# Substitutions in a nanobody against a Holliday junction resolvase

A tyrosine sits on a helix of this Bacillota Holliday junction resolvase, with methionine, threonine and leucine nearby and charged residues around them. No experiments inform what follows: structures and binding outcomes alike are computed.

Target sequence, possibly a single domain: MVEFTIHGELPNLNEIIAVSKKHWSSYSRMKKTYTHLVKLHARNLPKIEQADFEITWYCKDRRQDKDNVIAGQKFIFDGLVDAGVLINDGWSQIGDIKHTFEVDKKNPRVEVRIEEVS

Starting nanobody: QVQLVESGGGSVQAGGSLRLSCAASGNTDDIFAMGWFRQGPGKEREGVASIIPALDKTYYTDSVKGRFTISQDNAKNTIYLQMNSLKPEDTAMYFCAGIVLNLPDFLDPSLYDYWGRGTQVTVSS

Folding the sequences together gives this model.
Amino acid sequence: MVEFTIHGELPNLNEIIAVSKKHWSSYSRMKKTYTHLVKLHARNLPKIEQADFEITWYCKDRRQDKDNVIAGQKFIFDGLVDAGVLINDGWSQIGDIKHTFEVDKKNPRVEVRIEEVS
Amino acid sequence: QVQLVESGGGSVQAGGSLRLSCAASGNTDDIFAMGWFRQGPGKEREGVASIIPALDKTYYTDSVKGRFTISQDNAKNTIYLQMNSLKPEDTAMYFCAGIVLNLPDFLDPSLYDYWGRGTQVTVSS
């Protein structure tokens, strides 16, 4: 079992949509920025062939619906692939994904637990 | 790394305006957020305004809200600070700063990794 923490908040669905409406390159820049952020937090993780994931979202408050918040998982998997932890984010590599939600106004973050499937 | 170069400082009378620019070069893909900080004579460095370029999300210290505007030109990796209705209290060395990691407080200077050399702003009464 492997885990890492991404400090701060990832973009939610509303933010992704708003950025995508601005300019043709705006989403690509957002994806690159947040993929890189996740890669930096995952840089020391071992290679994993297949795993189940538990993602705990520590939100600043409860204003965003949970389905909006979980859109940010896109950048988690993109970052793990870019870091070389996963070879890709397909059905063979990603098993079950569980989402848990907490509030921590002082220390918003995303905690990712990775349970390797042997 | 990352190099940050400020420009646009100078002297103006109270009520005047200035526009600061900060151009980032080097490994700019590493930059998550950028901001403007200032240090007046005998004072500690304080946050003025900051931006997360990927979200176009901005933050301001209370004393400059309504007077200063941070903005960006993504194609040039440049941020700006438009300073209007300047007061003598705004006199300071203004620094551009950048950070590679997401922060809980984007106006806290102790959390920023990269710093420019600064540009002087002097507001006379």
């Amino acid at each position: 079992m492997v885990e890492f923490t991404i400090h701060g908040e990832l973009p939610n669905l509303n933010e992704i949509i708003a950025v995508s409406k601005k300019h043709w390159s705006s989403y690509s820049r957002m994806k690159k920025t947040y993929t890189h952020l996740v890669k930096l937090h995952a840089r020391n993780l071992p290679k994993i062939e297949q795993a189940d994931f538990e993602i705990t979202w520590y939100c600043k408050d409860r204003r965003q619906d949970k389905d909006n918040v979980i859109a940010g998982q896109k950048f988690i998997f993109d970052g793990l692939v870019d870091a070389g932890v996963l070879i890709n984010d397909g059905w063979s590599q990603i098993g079950d994904i569980k989402h848990t939600f907490e509030v921590d106004k002082k220390n918003p973050r995303v905690e990712v637990r990775i349970e390797e499937v042997s | 790394q990352v190099q940050l170069v400020e420009s646009g400082g100078g002297s103006v009378q109270a009520g005047g305006s200035l526009r600061l620019s900060c151009a980032a070069s080097g490994n700019t893909d590493d930059i998550f957020a950028m901001g403007w900080f200032r240090q007046g004579p005998g004072k500690e460095r304080e946050g003025v305004a900051s931006i997360i370029p990927a979200l176009d999300k901005t933050y301001y210290t209370d004393s400059v809200k309504g007077r200063f505007t941070i903005s960006q030109d993504n194609a040039k990796n440049t941020i700006y600070l438009q300073m209007n209705s300047l007061k003598p209290e705004d006199t300071a060395m203004y620094f551009c700063a950048g950070i590679v990691l997401n922060l809980p407080d984007f106006l806290d200077p102790s959390l920023y990794d990269y710093w420019g050399r600064g540009t002087q702003v002097t507001v006379s009464s």

Numbering runs sequentially along each chain, without an antibody scheme. Initially, the binder's CDR1 and CDR2 loops meet the helix carrying target Tyr34, while CDR3 reaches target His7. Each design is made from, and compared with, the best design so far.

## p.Asp56Trp

Q: I'm tempted to drop p.Asp56Trp from the panel. Would that mean missing a better binder?

A: Yes, keep it; it is predicted to bind better. In CDR2, Asp56 forms a salt bridge with target Lys22, whereas tryptophan rests against that lysine. Lysine's long hydrocarbon stem plausibly suits a broad ring. Trp56 carries forward.

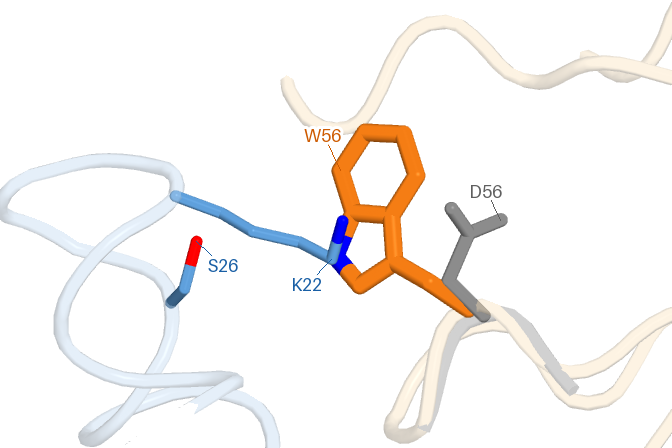
p.Asp56Trp beside target Lys22 and Ser26, with the old side chain gray, the new one orange and target residues blue. Throughout, dashed lines are the polar contacts of just the one model drawn; a bond that most other predictions lack is treated as absent in the text.

## p.Ile99Arg/p.Val100Ser

Q: Does p.Ile99Arg/p.Val100Ser reduce binding to the target?

A: No, predicted binding increases. Neither CDR3 position gains a contact: 99 has no lasting partner, and 100 only grazes target Leu37 and Leu40. Elsewhere, binder Leu103 settles against target His7, while binder Asn74 stops leaning on target Arg29. The benefit may be indirect and cannot be assigned to either substitution. Both carry forward.

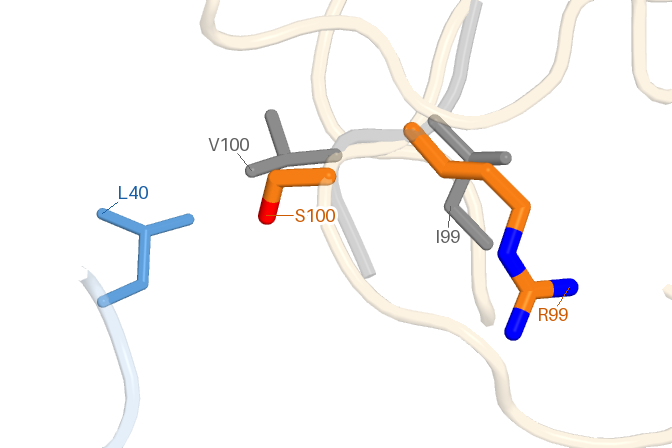
p.Ile99Arg/p.Val100Ser, shown with target Leu40.

## p.Ala54Asn/p.Leu103Gly

Q: Could you help me understand how p.Ala54Asn/p.Leu103Gly affects recognition of the target?

A: Predicted recognition suffers greatly, and the binder cannot be placed reliably. CDR2's Ala54 normally nestles against target Met30, Thr33 and Tyr34, and CDR3's Leu103 against His7. Asparagine may crowd the first site, or glycine strip the second.

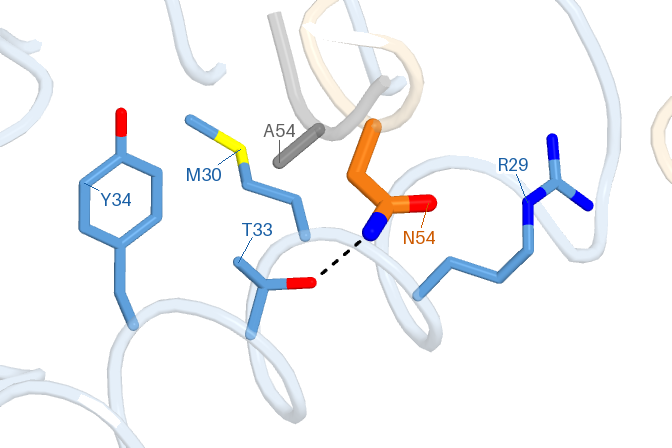
p.Ala54Asn among target Arg29, Met30, Thr33 and Tyr34.

## p.Asp29Tyr

Q: Would dropping p.Asp29Tyr mean missing a better binder?

A: No, drop it; predicted binding declines. CDR1's Asp29 forms a salt bridge with target Lys32 and touches His36. Tyrosine lies against both without pairing charges, and binder Asn102 loses contact with target Leu37. The bulky ring may shift the fit.

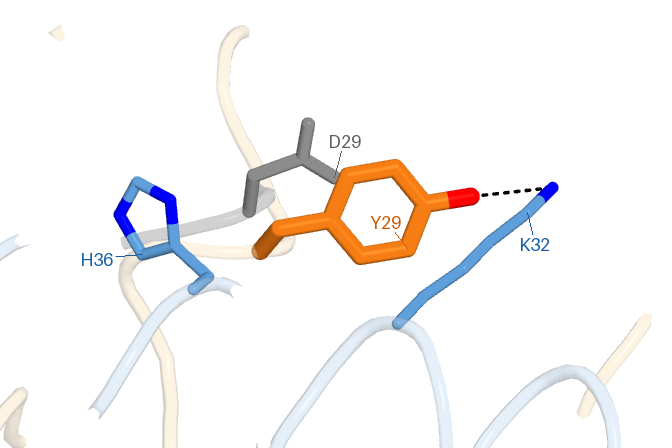
p.Asp29Tyr beside target Lys32 and His36.

## p.Asp29Asn/p.Ala54Pro

Q: Does p.Asp29Asn/p.Ala54Pro reduce binding?

A: Yes, sharply, in the prediction. Asn29 holds neither target Lys32 nor His36, though Pro54 keeps alanine's partners. Binder Asp30 loses its hydrogen bond to target His36, and binder Phe32 leaves target Thr33 and Leu37. Gains by binder Leu55 with target Met30, and binder Asn102 with target Gly8, apparently cannot compensate. Either substitution could be loosening CDR1.

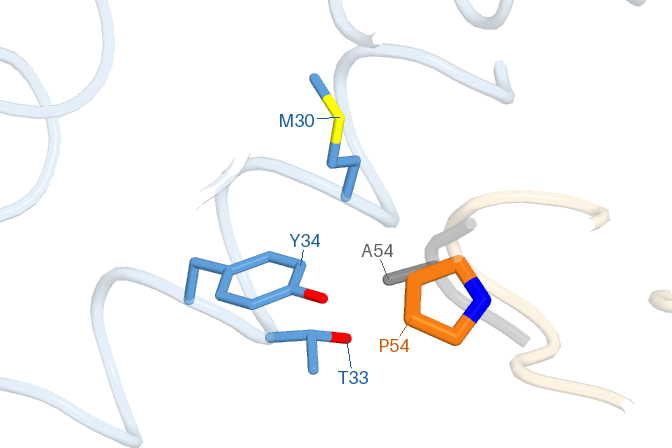
p.Ala54Pro against target Met30, Thr33 and Tyr34.

## p.Trp56Asp

Q: I wonder what p.Trp56Asp does to recognition of the target.

A: Predicted recognition suffers. The restored aspartate only brushes target Lys22, without recovering its original salt bridge. Binder Asn74 and Asn102 gain contacts with target Arg29 and Gly8 respectively, yet the result again suggests that covering the lysine matters. Trp56 stays.

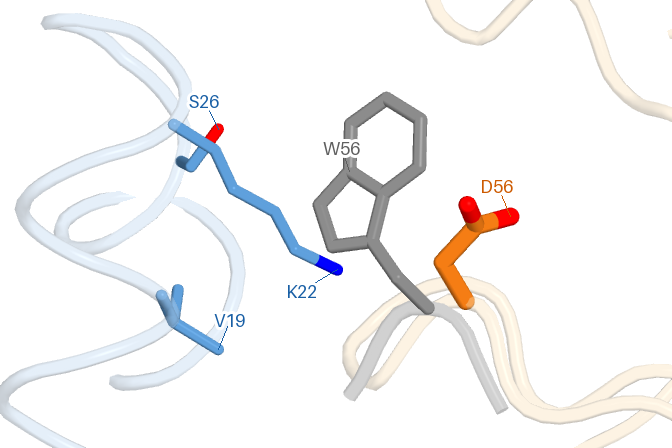
p.Trp56Asp near target Val19, Lys22 and Ser26.

## p.Leu55Ser

Q: If I leave p.Leu55Ser off the panel, do I miss a better binder?

A: No; predicted binding falls steeply. CDR2's Leu55 sits against target Pro11 and Tyr34, whereas serine only skims Val19, Met30 and Tyr34. A short, polar side chain probably leaves this hydrophobic patch underfilled.

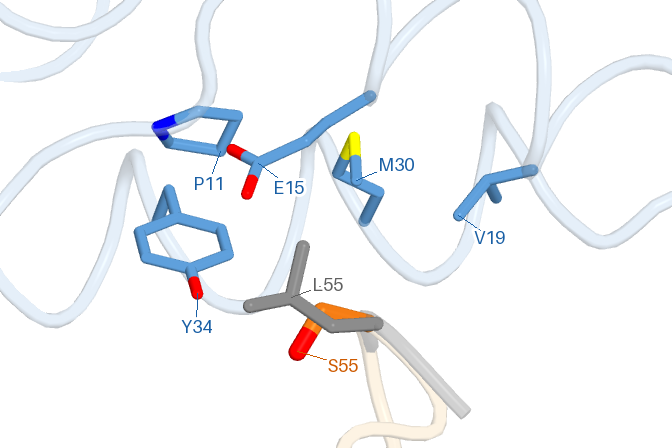
p.Leu55Ser among target Pro11, Glu15, Val19, Met30 and Tyr34.

## p.Leu55Phe/p.Ser100Thr

Q: Does p.Leu55Phe/p.Ser100Thr weaken binding?

A: Yes, the predicted loss is large, and no trustworthy complex emerges. Phenylalanine is hydrophobic, but its rigid ring may not fit leucine's place against target Pro11 and Tyr34. Ser100 hardly reaches the target, though an effect of threonine cannot be excluded.

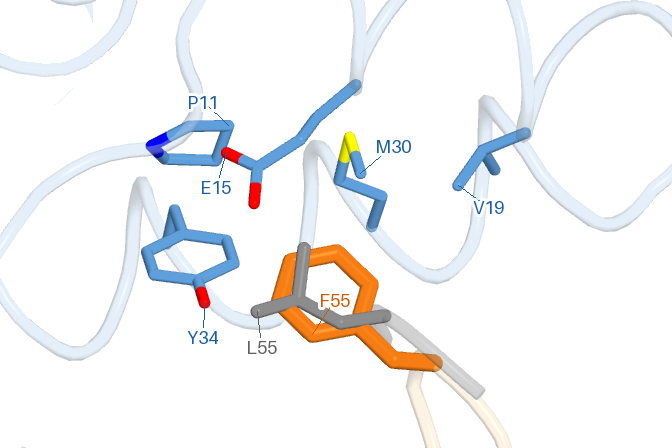
p.Leu55Phe among target Pro11, Glu15, Val19, Met30 and Tyr34.

## p.Phe32Trp

Q: Could you explain the effect of p.Phe32Trp on recognition?

A: Predicted recognition suffers badly, leaving the binder's position uncertain. CDR1's Phe32 fits against target Thr33, Tyr34 and Leu37. Tryptophan's larger double ring probably needs more room than this helix face offers.

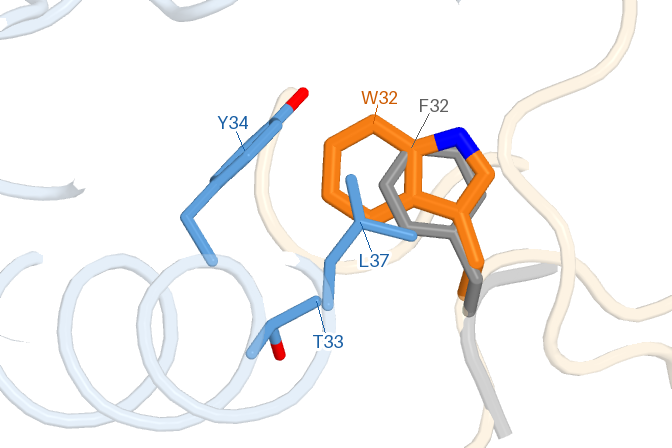
p.Phe32Trp, laid onto the earlier design's pose, with target Thr33, Tyr34 and Leu37.

## p.Ala54Lys/p.Ser100Gly

Q: I'm tempted to drop p.Ala54Lys/p.Ser100Gly. Would I lose a better binder?

A: No, drop it; predicted binding is far poorer, with no dependable docking. Lysine brings length and charge to alanine's niche at target Met30, Thr33 and Tyr34. That seems a likely problem, but glycine could also loosen CDR3.

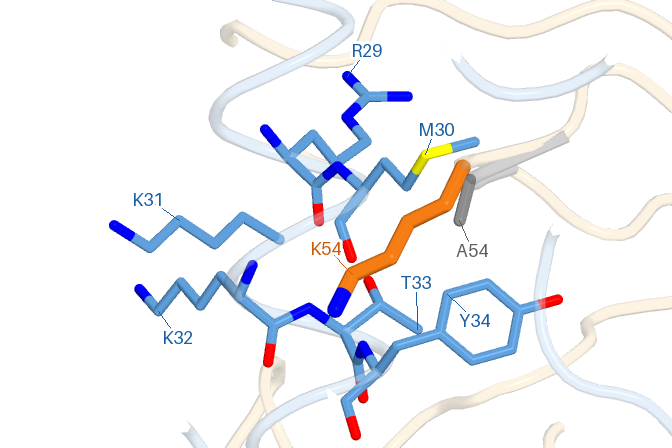
p.Ala54Lys, laid onto the earlier design's pose, beside target Arg29 through Tyr34.

## p.Leu55Asp

Q: Does p.Leu55Asp reduce binding to the target?

A: Yes, heavily by prediction, and the model finds no convincing arrangement. Aspartate replaces leucine's hydrophobic contact with target Pro11 and Tyr34 with a charge that is probably costly to bury, particularly near target Glu15.

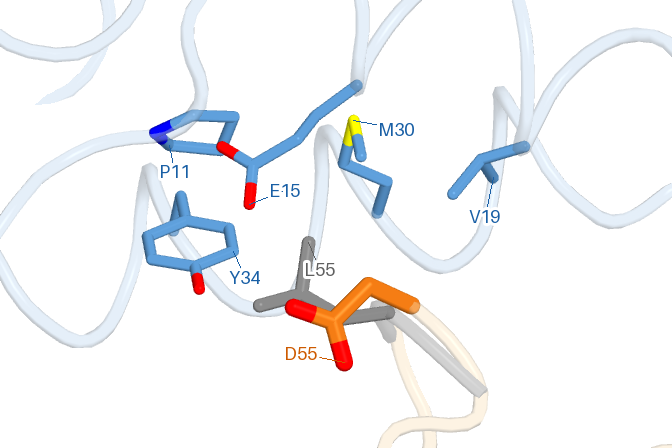
p.Leu55Asp, laid onto the earlier design's pose, among target Pro11, Glu15, Val19, Met30 and Tyr34.

## p.Leu55Glu/p.Asn102Glu

Q: How does p.Leu55Glu/p.Asn102Glu affect recognition?

A: Predicted recognition suffers severely, and the binding geometry is unresolved. Position 55 again brings charge to the hydrophobic patch. CDR3's Asn102 normally hydrogen-bonds to target Glu9's backbone and touches Leu37; glutamate's side chain cannot donate a hydrogen bond as asparagine's can. Either change could be responsible.

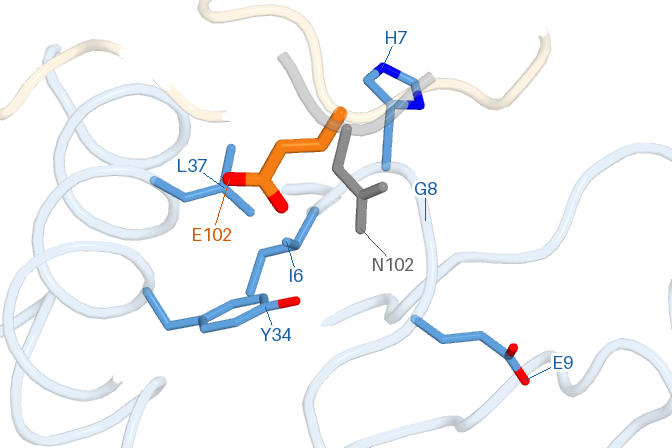
p.Asn102Glu, laid onto the earlier design's pose, near target His7, Gly8, Glu9, Tyr34 and Leu37.

## p.Asp29Leu

Q: Would dropping p.Asp29Leu mean missing a better binder?

A: No, it is predicted to bind about the same. Leucine keeps the contact with target His36 but gives up the salt bridge to Lys32. That bridge therefore looks dispensable, and its loss alone is unlikely to explain tyrosine's result. Asp29 stays.

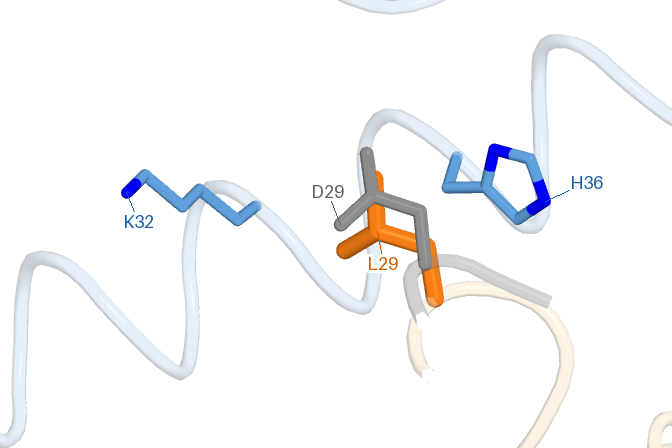
p.Asp29Leu beside target Lys32 and His36.

## p.Ala54Gly

Q: Does p.Ala54Gly reduce binding?

A: Yes, predicted binding drops drastically, and the binder has no reliable placement. Glycine removes the methyl group touching target Met30, Thr33 and Tyr34 and makes the backbone more flexible. Alanine may provide both a close fit and a steady loop.

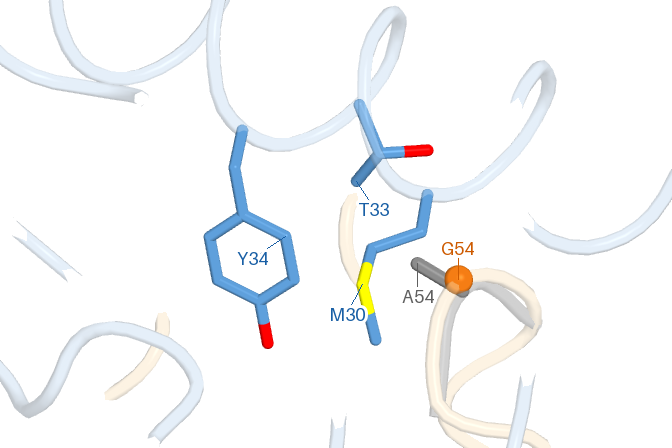
p.Ala54Gly against target Met30, Thr33 and Tyr34.

## p.Phe32Leu/p.Leu103Tyr

Q: Could you help me understand what p.Phe32Leu/p.Leu103Tyr does to recognition?

A: Predicted recognition improves. Leu32 keeps only target Tyr34 among phenylalanine's partners. Tyr103 lies against target His7, as leucine does, and adds a hydrogen bond to it. Binder Asn102 also bonds to His7's backbone, and binder Leu55 reaches target Met30. A firmer hold around His7 is a plausible explanation, but neither substitution is tested alone. Both carry forward.

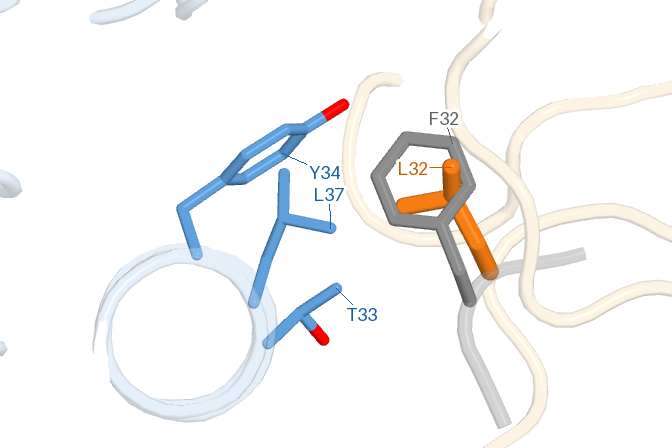
p.Phe32Leu beside target Thr33, Tyr34 and Leu37.

## p.Asp30Tyr/p.Leu55Glu

Q: If I drop p.Asp30Tyr/p.Leu55Glu, do I miss a better binder?

A: No, drop it; predicted binding declines sharply. In CDR1, Tyr30 touches target His36 without aspartate's hydrogen bond. Glu55 touches and hydrogen-bonds to target Tyr34, but leaves Pro11 and Met30 and approaches the like-charged Glu15. Despite added CDR1 packing, binder Gln72 and Asn102 lose hydrogen bonds to target Arg29 and His7 respectively. Repulsion plausibly contributes, though Tyr30 may share responsibility.

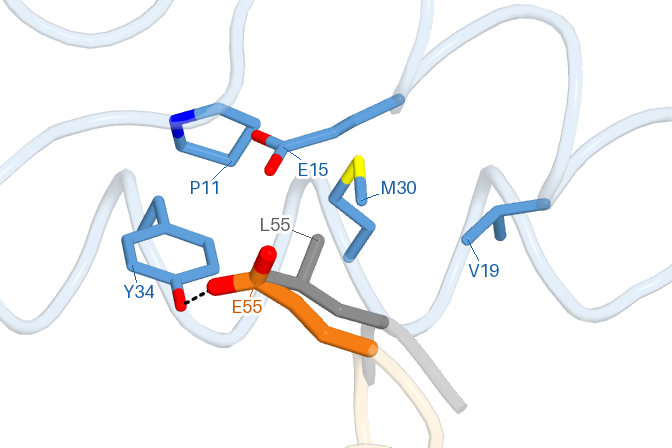
p.Leu55Glu among target Pro11, Glu15, Val19, Met30 and Tyr34.

## The resulting nanobody

The best design overall carries p.Phe32Leu/p.Asp56Trp/p.Ile99Arg/p.Val100Ser/p.Leu103Tyr. It is predicted to bind far better than the start, with a confidently modelled interface.

Final sequence: QVQLVESGGGSVQAGGSLRLSCAASGNTDDILAMGWFRQGPGKEREGVASIIPALWKTYYTDSVKGRFTISQDNAKNTIYLQMNSLKPEDTAMYFCAGRSLNYPDFLDPSLYDYWGRGTQVTVSS

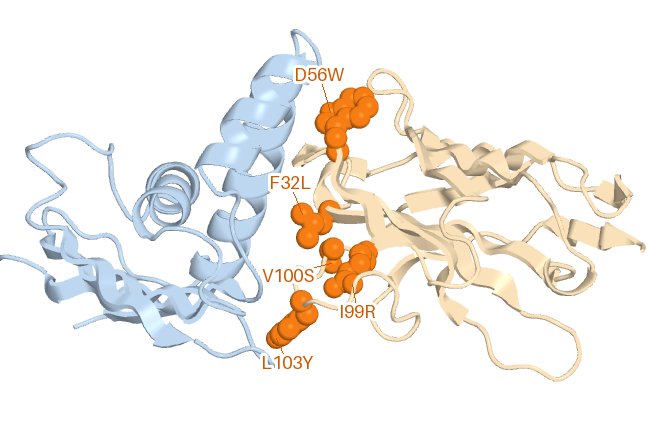
The whole final complex, with the target pale blue, the binder pale orange and side chains that differ from the start as orange spheres.

## What this target wants from a binder

The predictions favor a close hydrophobic fit around target Tyr34: alanine at binder position 54, leucine at 55, and leucine or phenylalanine at 32. Beside these, they favor tryptophan at 56 covering target Lys22.

In CDR3, the favored design holds target His7 and the Glu9 backbone through Asn102 and Tyr103, which can both donate hydrogen bonds. It also carries Arg99 and Ser100, whose joint benefit the contacts leave unclear. Binder Asp30, Lys57 and framework Gln72 retain polar links to target His36, Glu15 and Arg29 respectively, though none is varied alone. Position 29 accepts aspartate or leucine.

The predictions argue against tyrosine at 29, tryptophan at 32, glycine at 54, and small polar or acidic residues at 55. Larger residues at 54 and phenylalanine at 55 also look risky, although they appear only alongside other substitutions.